# Supplementary Note: Sequence Changes in a Three-Helix Minibinder Against a HAD Domain-Containing Protein

The target was a HAD domain-containing protein from Anaerostipes, and the sequence shown may be one domain of it.

Target sequence: MREKTDQFHEKVVFLDVDGVLNSDEFLKRHTQEIISIDYVKILKEIVDRTNAALVLSSSWKCGWSKEEVDPFCVPLVEALSNEGLEIMDKVPEFIGKEKEISQWLFGHPYVKGILILDDASLKLEDYHLESYFLQTQYYGPAGGLRKEDIKKSNSNIRQRIFFRDNSLIRNFKGAWS

Starting binder sequence: MTFEEKLEKLESLIKEGKKEDKKEMFNLFLQVYKSSVEMIDDPDFDYEAFRKKLKELMVEMKKI

Co-folded model of the target and the binder:
Amino acid sequence: MREKTDQFHEKVVFLDVDGVLNSDEFLKRHTQEIISIDYVKILKEIVDRTNAALVLSSSWKCGWSKEEVDPFCVPLVEALSNEGLEIMDKVPEFIGKEKEISQWLFGHPYVKGILILDDASLKLEDYHLESYFLQTQYYGPAGGLRKEDIKKSNSNIRQRIFFRDNSLIRNFKGAWS
Amino acid sequence: MTFEEKLEKLESLIKEGKKEDKKEMFNLFLQVYKSSVEMIDDPDFDYEAFRKKLKELMVEMKKI
């Protein structure tokens, strides 16, 4: 058996940044910072409980790769690293958030648990991903990741039904496997 | 530089589309982002529209 089985993660968190690891209230109160340590600690708890890998779904992905981190992404990478968190991968570039997530999952057939963290109003129904969505808020006192999201994330990710089964796959001739 | 000057410079660099300017573009983008946060509560500034603009600018920078 190939090492790919040992390298694949069965659970993934698609991680946005703005509205998840920061918020308008955080940014107004913390003029020297862009990433909230407190929200990252909540993400750490989610990752610890789910054993999921992190896949960057944010526009911040344009400054991140496995080989190089551009200066504007250093605060993100450092905040994650300080909590023992690491970005495993990123979604494809700039074809629309929903499509990017779906396309990444199409290329990773062993993923069976999915959580999507984002503040945006994502139209995930066309991709059968709406049940994995945990929407945060960018604005207001409840912005960013919250402690109650820890419990919700366990529920979403453990209810995993194999997402890639039908409508997308039918469009690919002989696809894979 | 003021917020407006930073944004105009960033947009100019993006329009020129020179790859050698990408590091300067990303640094300026971060400065623009941080400056815009100071304006969230300004009633004359449509911050939500500007958040959308930031995402569009990031997409344009990546295309270069």

Binding was never measured; the structures and the outcomes reported here were all computed with a structure prediction model.

## Leucine 30 to alanine, aspartate 41 to glutamate, arginine 51 to glutamate

The binder was changed by three mutations: leucine 30 to alanine in helix 2, aspartate 41 to glutamate in the loop that follows, and arginine 51 to glutamate in helix 3. What followed for binding was a predicted impairment, and the starting design remained the current lead. Neither the starting design nor this variant was placed on the target with any confidence, so there were no reliable contacts to compare. The mutations shortened a greasy side chain, lengthened an acidic one and reversed a charge, but the models could not say which of these mattered.

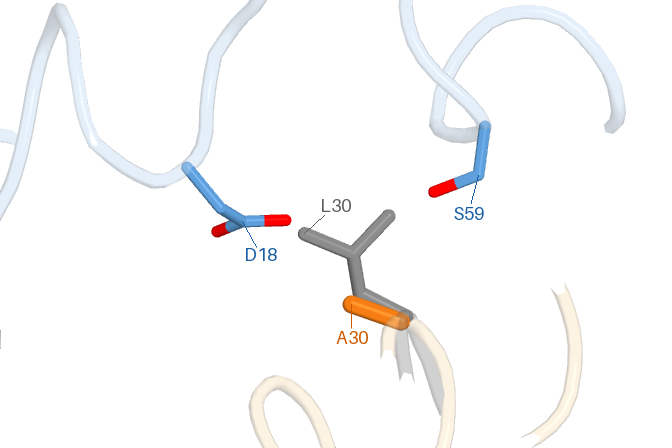
Close-up of leucine 30 to alanine, with the old side chain in gray, the new one in orange and target residues Asp18 and Ser59 in blue; the old binder is laid onto the new pose. In every panel, a dashed line is a polar contact in that particular model; the text counts only contacts that most of the models share.

## Leucine 57 to phenylalanine

Leucine 57 to phenylalanine, in helix 3, yielded a binder that, compared to the current lead, was predicted to grip the target more firmly. It became the new current lead. The complex could now be modelled with confidence, yet Phe57 itself made no lasting contact with the target. The gain therefore could not be traced to a new interaction at this position. An indirect effect through the binder's own packing was possible, since phenylalanine is larger than leucine, but the contacts did not show one.

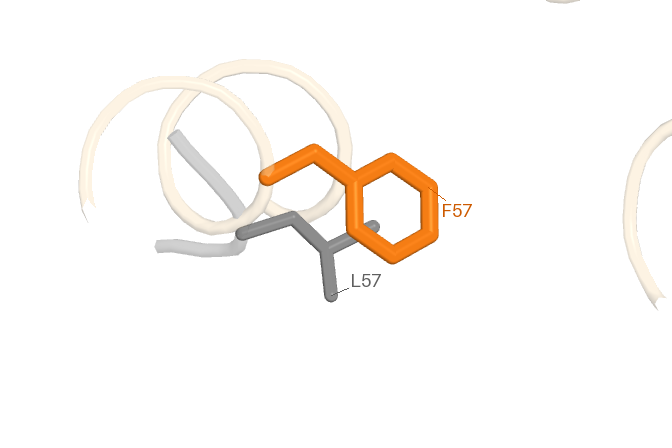
Close-up of leucine 57 to phenylalanine, with no target residue close enough to be drawn.

## Phenylalanine 26 to isoleucine

Predicted interface quality for phenylalanine 26 to isoleucine, in helix 2, was much worse than that of the current lead, which was kept. Binder Phe26 had rested against target residues Asp70, Pro71 and Phe72. With isoleucine in its place, the model no longer settled on a reliable arrangement. The mutation removed an aromatic ring but left a hydrophobic side chain, and the contacts alone did not explain why the predicted cost was so large.

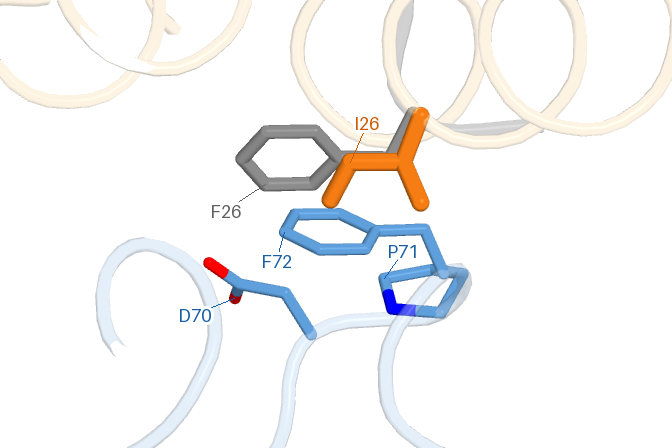
Close-up of phenylalanine 26 to isoleucine, with target residues Asp70, Pro71 and Phe72; the variant is laid onto the earlier design's pose.

## Lysine 34 to aspartate, glutamate 48 to tryptophan

The affinity of the variant carrying lysine 34 to aspartate (helix 2) and glutamate 48 to tryptophan (helix 3), set against the current lead, was predicted to come out far behind. The lead was unchanged. Binder Lys34 had lain along target Ile34, while binder Glu48 had both hydrogen-bonded to and packed against target Tyr139. No dependable pose survived the pair of mutations. Tryptophan has no carboxylate with which to replace glutamate's hydrogen bond, which may have contributed, but the two mutations were not separated.

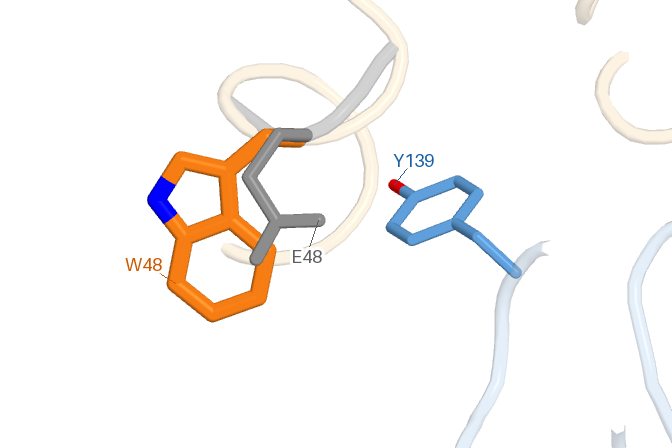
Close-up of glutamate 48 to tryptophan, with target residue Tyr139; the variant is laid onto the earlier design's pose.

## Asparagine 27 to leucine, arginine 51 to asparagine, methionine 61 to valine

This variant combined asparagine 27 to leucine in helix 2 with arginine 51 to asparagine and methionine 61 to valine in helix 3. It was worth a look because it was predicted to impair binding severely, and it was not carried forward. Binder Arg51 had formed a salt bridge with target Asp119 and packed against target Tyr138. The other two positions had been peripheral, with Asn27 grazing target Pro71 and Met61 grazing target Phe72. Asparagine is uncharged and could not have kept the salt bridge, a likely part of the loss, though the three mutations were made together.

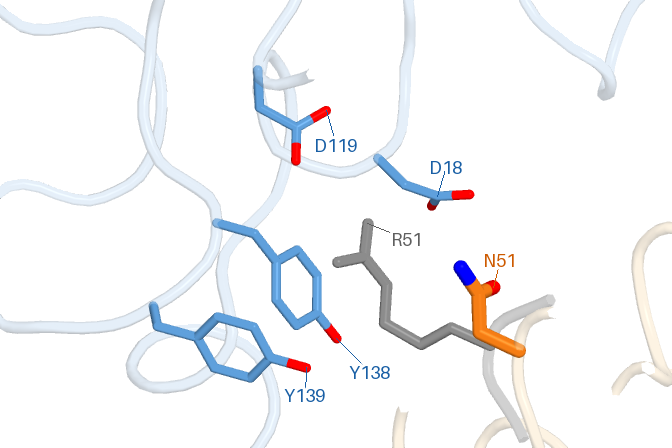
Close-up of arginine 51 to asparagine, with target residues Asp18, Asp119, Tyr138 and Tyr139; the variant is laid onto the earlier design's pose.

## Phenylalanine 26 to glycine, leucine 54 to serine

The binder was changed by phenylalanine 26 to glycine in helix 2 and leucine 54 to serine in helix 3. What followed for binding was a large predicted enhancement, and this variant became the current lead. Gly26 kept only a light touch on target Pro71 and Phe72, and position 54 had no lasting target contact before or after. The changes lay elsewhere. Binder Lys22 gained a salt bridge with target Asp70, Tyr33 reached target Leu27 and Val37 reached target Lys28, while Lys62 lost its contact with target Phe94. The new pairing of opposite charges may have helped, but credit could not be divided between the two mutations.

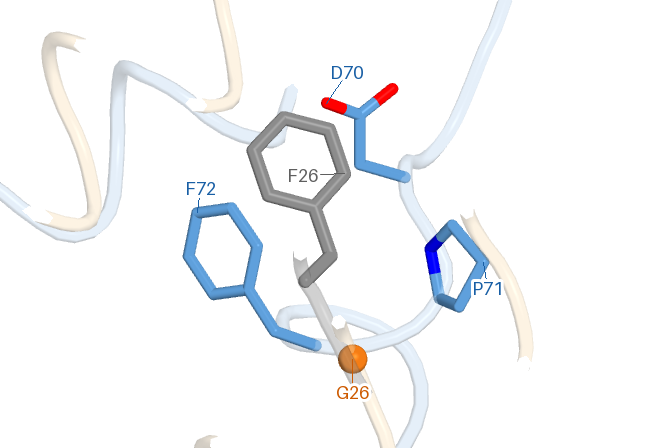
Close-up of phenylalanine 26 to glycine, with target residues Asp70, Pro71 and Phe72.

## Leucine 30 to phenylalanine, arginine 51 to asparagine, lysine 62 to glutamine

Leucine 30 to phenylalanine, arginine 51 to asparagine and lysine 62 to glutamine together yielded a binder that, compared to the current lead, was predicted to grip the target far less firmly. The lead stood. Binder Leu30 had been in contact with target Phe72 and Pro75, and Arg51 had paired with target Asp119. Lys62, in helix 3, had touched target Cys62 and formed a salt bridge with target Glu93, although it also sat near the like charge of target Lys90. The pose became unreliable. Loss of the arginine's charge opposite Asp119 was again a plausible contributor, not an isolated cause.

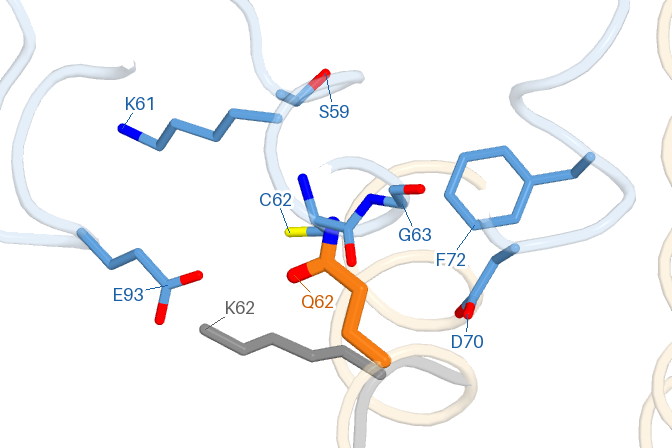
Close-up of lysine 62 to glutamine, with target residues Ser59, Lys61, Cys62, Gly63, Asp70, Phe72 and Glu93; the variant is laid onto the earlier design's pose.

## Lysine 22 to threonine, leucine 30 to tryptophan

Predicted interface quality for lysine 22 to threonine with leucine 30 to tryptophan, both in helix 2, was much worse than that of the current lead, and the variant was dropped. Binder Lys22 had been paired with target Asp70, and binder Leu30 had nestled against target Phe72 and Pro75. Neither interaction could be reliably placed afterward. Threonine carries no charge to offer Asp70, which may have been part of the cost; how much the bulkier tryptophan added was not resolved.

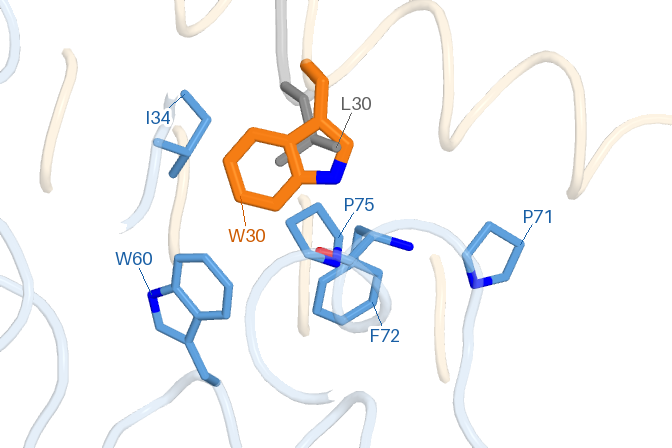
Close-up of leucine 30 to tryptophan, with target residues Ile34, Trp60, Pro71, Phe72 and Pro75.

## Isoleucine 40 to proline

The affinity of the isoleucine 40 to proline variant, set against the current lead, was predicted to come out far behind, so the lead was retained. Binder Ile40, in helix 2, had made hydrophobic contact with the side chain of target Lys28. With proline there, the modelled pose was no longer dependable. Proline cannot supply the backbone hydrogen bond that a helix normally uses, so damage to helix 2 was a likelier explanation than the loss of one contact.

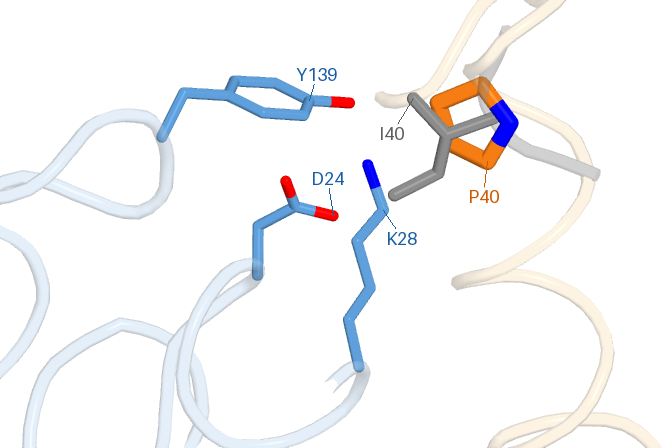
Close-up of isoleucine 40 to proline, with target residues Asp24, Lys28 and Tyr139.

## Tyrosine 33 to valine, arginine 51 to leucine, lysine 55 to serine

Tyrosine 33 to valine in helix 2, with arginine 51 to leucine and lysine 55 to serine in helix 3, was worth a look because it was predicted to impair binding severely. It was not adopted. Binder Tyr33 had hydrogen-bonded to target Asp18 and Asn22 and packed among target Asp18, Leu27, Ile34 and Trp60. Binder Arg51 had paired with target Asp119, and Lys55 had rested on target Ser59. Valine has neither a hydroxyl nor a ring, and leucine has no charge, so several interactions were probably lost at once. Their separate costs remained unknown.

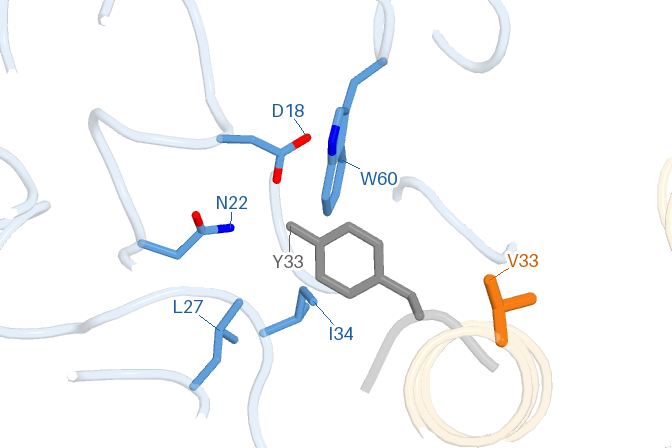
Close-up of tyrosine 33 to valine, with target residues Asp18, Asn22, Leu27, Ile34 and Trp60.

## Lysine 55 to valine

The binder was changed by lysine 55 to valine, in helix 3. What followed for binding was no appreciable predicted effect, and the current lead was left as it was. Binder Lys55 had packed against target Ser59, and Val55 did the same. The lysine had no charged partner on the target, which probably explains why a neutral side chain served equally well.

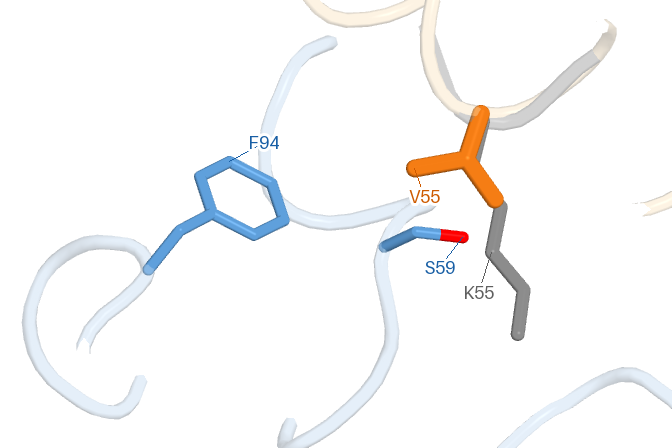
Close-up of lysine 55 to valine, with target residues Ser59 and Phe94.

## Phenylalanine 29 to isoleucine

Phenylalanine 29 to isoleucine, in helix 2, yielded a binder that, compared to the current lead, was predicted to grip the target far less firmly. The lead was kept. Binder Phe29 had packed against target Phe72, one aromatic residue against another. Isoleucine is hydrophobic but has no ring, and the model lost its confident placement. As this was the only mutation, the result suggested that the aromatic character of position 29 was important.

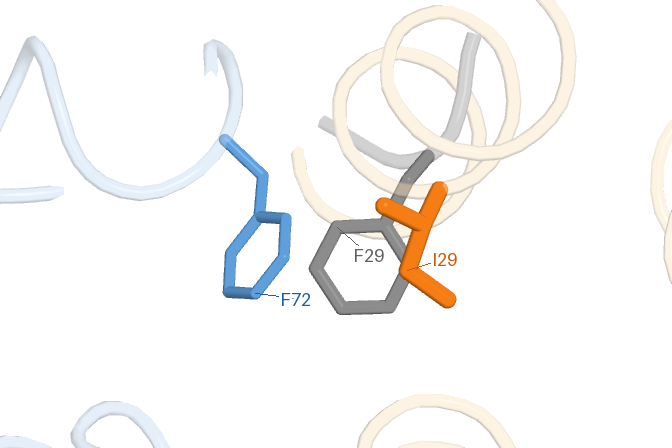
Close-up of phenylalanine 29 to isoleucine, with target residue Phe72.

## Glutamate 4 to glutamine, glutamate 38 to asparagine, tyrosine 47 to histidine

Predicted interface quality for glutamate 4 to glutamine (helix 1), glutamate 38 to asparagine (helix 2) and tyrosine 47 to histidine (helix 3) was better than that of the current lead, and the triple variant replaced it. His47 still packed against target Tyr138 and Tyr139, but its hydrogen bond went to Tyr139, whereas Tyr47 had bonded to Tyr138. Asn38 brushed target Lys28, and position 4 stayed clear of the target. Binder Val37 gained target Asp24, while Tyr33 lost target Leu27, and Ile40 and Asp41 both lost target Lys28, the latter a salt bridge. These mixed changes did not explain the gain or show which mutation produced it.

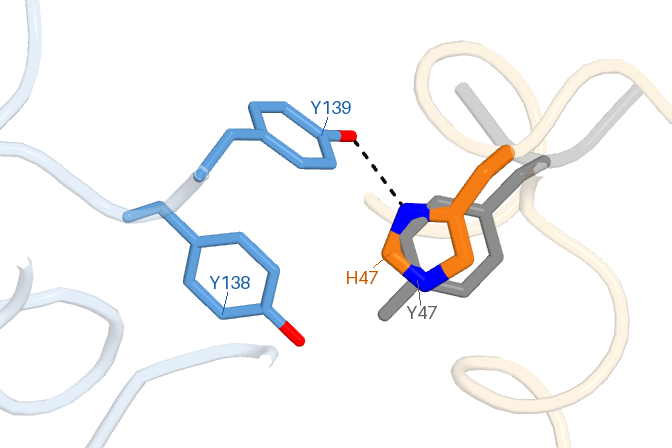
Close-up of tyrosine 47 to histidine, with target residues Tyr138 and Tyr139.

## Phenylalanine 29 to aspartate, valine 37 to phenylalanine

The affinity of the variant with phenylalanine 29 to aspartate and valine 37 to phenylalanine, both in helix 2, was predicted to come out far behind the current lead, which was retained. Binder Phe29 had faced target Phe72, and binder Val37 had fitted against target Asp24, Leu27 and Lys28. No trustworthy pose remained. A charged aspartate is poorly suited to an aromatic partner, a likely source of trouble, though the larger side chain at position 37 may also have contributed.

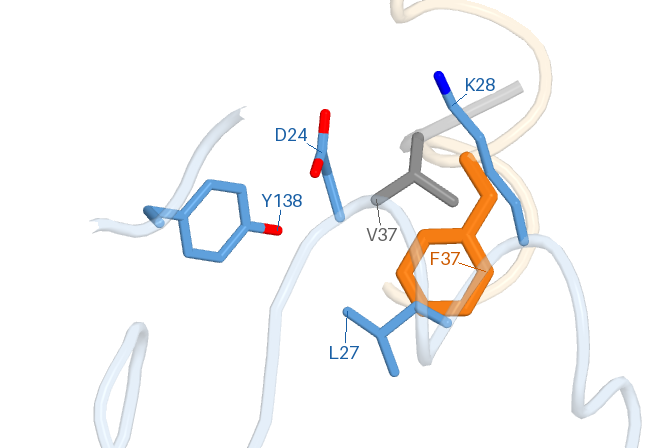
Close-up of valine 37 to phenylalanine, with target residues Asp24, Leu27, Lys28 and Tyr138; the variant is laid onto the earlier design's pose.

## Lysine 62 to glutamate

Lysine 62 to glutamate, in helix 3, was worth a look because it was not predicted to move binding appreciably. The current lead was not replaced. Binder Lys62 had contacted target Cys62 and paired with target Glu93 while lying close to the like-charged target Lys90. Glu62 kept only the contact with Cys62. Losing a favorable charge pair and an unfavorable one together may have roughly balanced out.

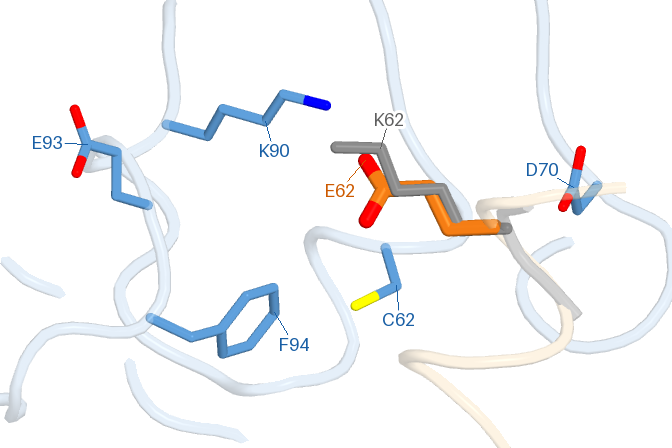
Close-up of lysine 62 to glutamate, with target residues Cys62, Asp70, Lys90, Glu93 and Phe94.

## Leucine 30 to methionine, arginine 51 to asparagine

The binder was changed by leucine 30 to methionine in helix 2 and arginine 51 to asparagine in helix 3. What followed for binding was a large predicted impairment, and the variant was set aside. Met30 still met target Ile34 and Phe72, exchanging target Pro75 for Trp60. Asn51, however, held no lasting contact where Arg51 had paired with target Asp119 and packed against Tyr138. The loss of that charge pair probably mattered, but the whole binder had also shifted to a different pose, which limits any residue-by-residue comparison.

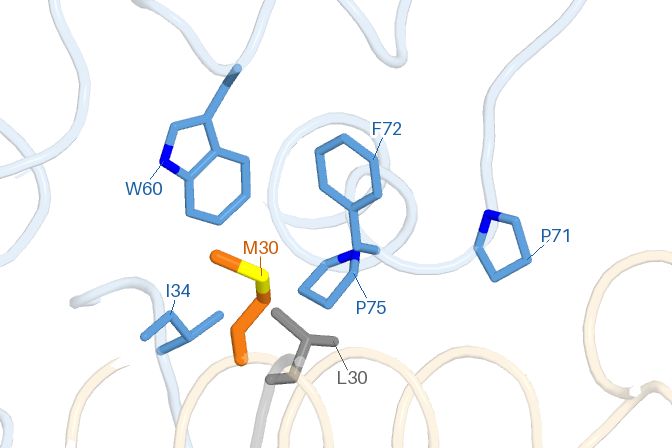
Close-up of leucine 30 to methionine, with target residues Ile34, Trp60, Pro71, Phe72 and Pro75.

## Leucine 30 to glutamine, valine 59 to alanine, lysine 62 to leucine

Leucine 30 to glutamine, valine 59 to alanine and lysine 62 to leucine yielded a binder that, compared to the current lead, was predicted to grip the target far less firmly. The lead did not change. Binder Leu30 had sat against target Ile34, Phe72 and Pro75, Val59 had only skimmed target Cys62, and Lys62 had paired with target Glu93. The new arrangement was not reliable. Polar glutamine suits a hydrophobic surface poorly, which may explain part of the loss, but the three mutations were not tested apart.

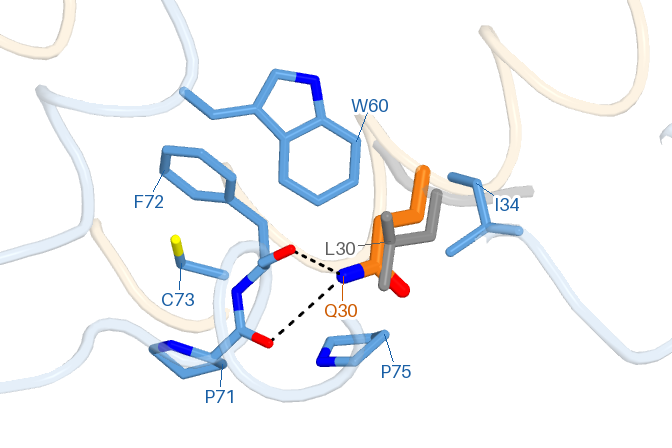
Close-up of leucine 30 to glutamine, with target residues Ile34, Trp60, Pro71, Phe72, Cys73 and Pro75.

## Leucine 30 to phenylalanine, lysine 62 to arginine

Predicted interface quality for leucine 30 to phenylalanine with lysine 62 to arginine was much worse than that of the current lead, which was kept. Phe30 retained target Ile34, Phe72 and Pro75 and added Trp60. Arg62 preserved the salt bridge with target Glu93 and the contact with Cys62, and added Phe94. Elsewhere, binder Phe29 lost target Phe72 and Tyr33 exchanged target Trp60 for Leu27. Lys22 gained target Pro71, and a hydrogen bond from Lys34 moved from the backbone of target Leu27 to that of Thr31. The loss at Phe29 may have contributed, but the contacts did not account for so large a drop.

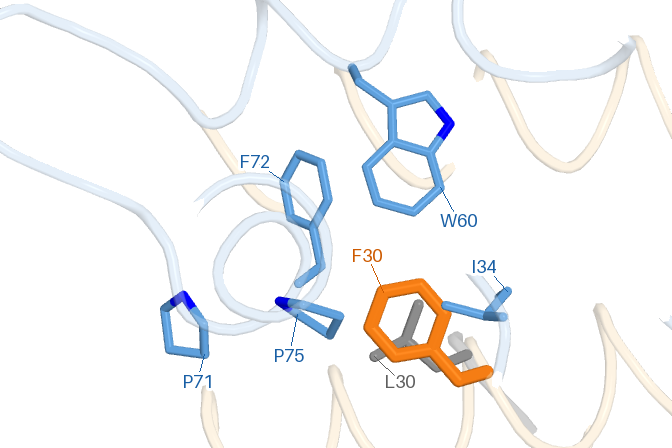
Close-up of leucine 30 to phenylalanine, with target residues Ile34, Trp60, Pro71, Phe72 and Pro75.

## The overall best design

The best design overall was the current lead established by the glutamate 4, glutamate 38 and tyrosine 47 mutations. It also carried phenylalanine 57, glycine 26 and serine 54, and was predicted to bind far better than the starting design.

Final binder sequence: MTFQEKLEKLESLIKEGKKEDKKEMGNLFLQVYKSSVNMIDDPDFDHEAFRKKSKEFMVEMKKI

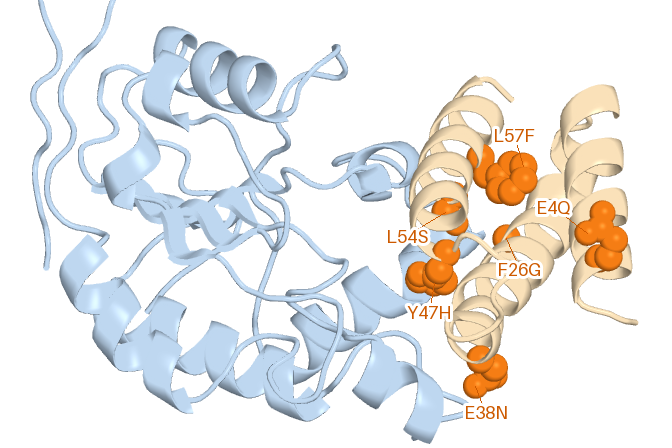
The whole final complex, with the target in pale blue, the binder in pale orange and the side chains that differ from the start shown as orange spheres.

## What this target wants from a binder

The predictions favored a binder that presented hydrophobic side chains from helix 2 to the target surface around Ile34, Trp60, Phe72 and Pro75. Binder position 29 called for an aromatic residue facing Phe72; isoleucine alone was predicted to be very costly there. Leucine was the best choice found at position 30. Every replacement, whether smaller, larger or polar, fared worse, but always alongside other mutations. Position 37 held a compact valine, and position 33 a tyrosine that combined packing with hydrogen bonds to target Asp18 and Asn22. Proline was to be avoided at position 40.

Charge appeared to matter at the edges. Binder Lys22 faced target Asp70, and Arg51 faced target Asp119. Every variant that removed the arginine's charge was predicted to do worse, though never with that mutation alone. Binder His47 and Glu48 suited target Tyr139, where both packed and hydrogen-bonded.

Other positions were more forgiving. Valine at 55 and glutamate at 62 were each predicted to cost little on their own. Position 26 warned against simple rules: isoleucine was predicted to be harmful, while glycine, introduced with serine 54, accompanied a large gain. Phenylalanine 57 was favored without touching the target, a reminder that contacts alone do not explain every predicted improvement.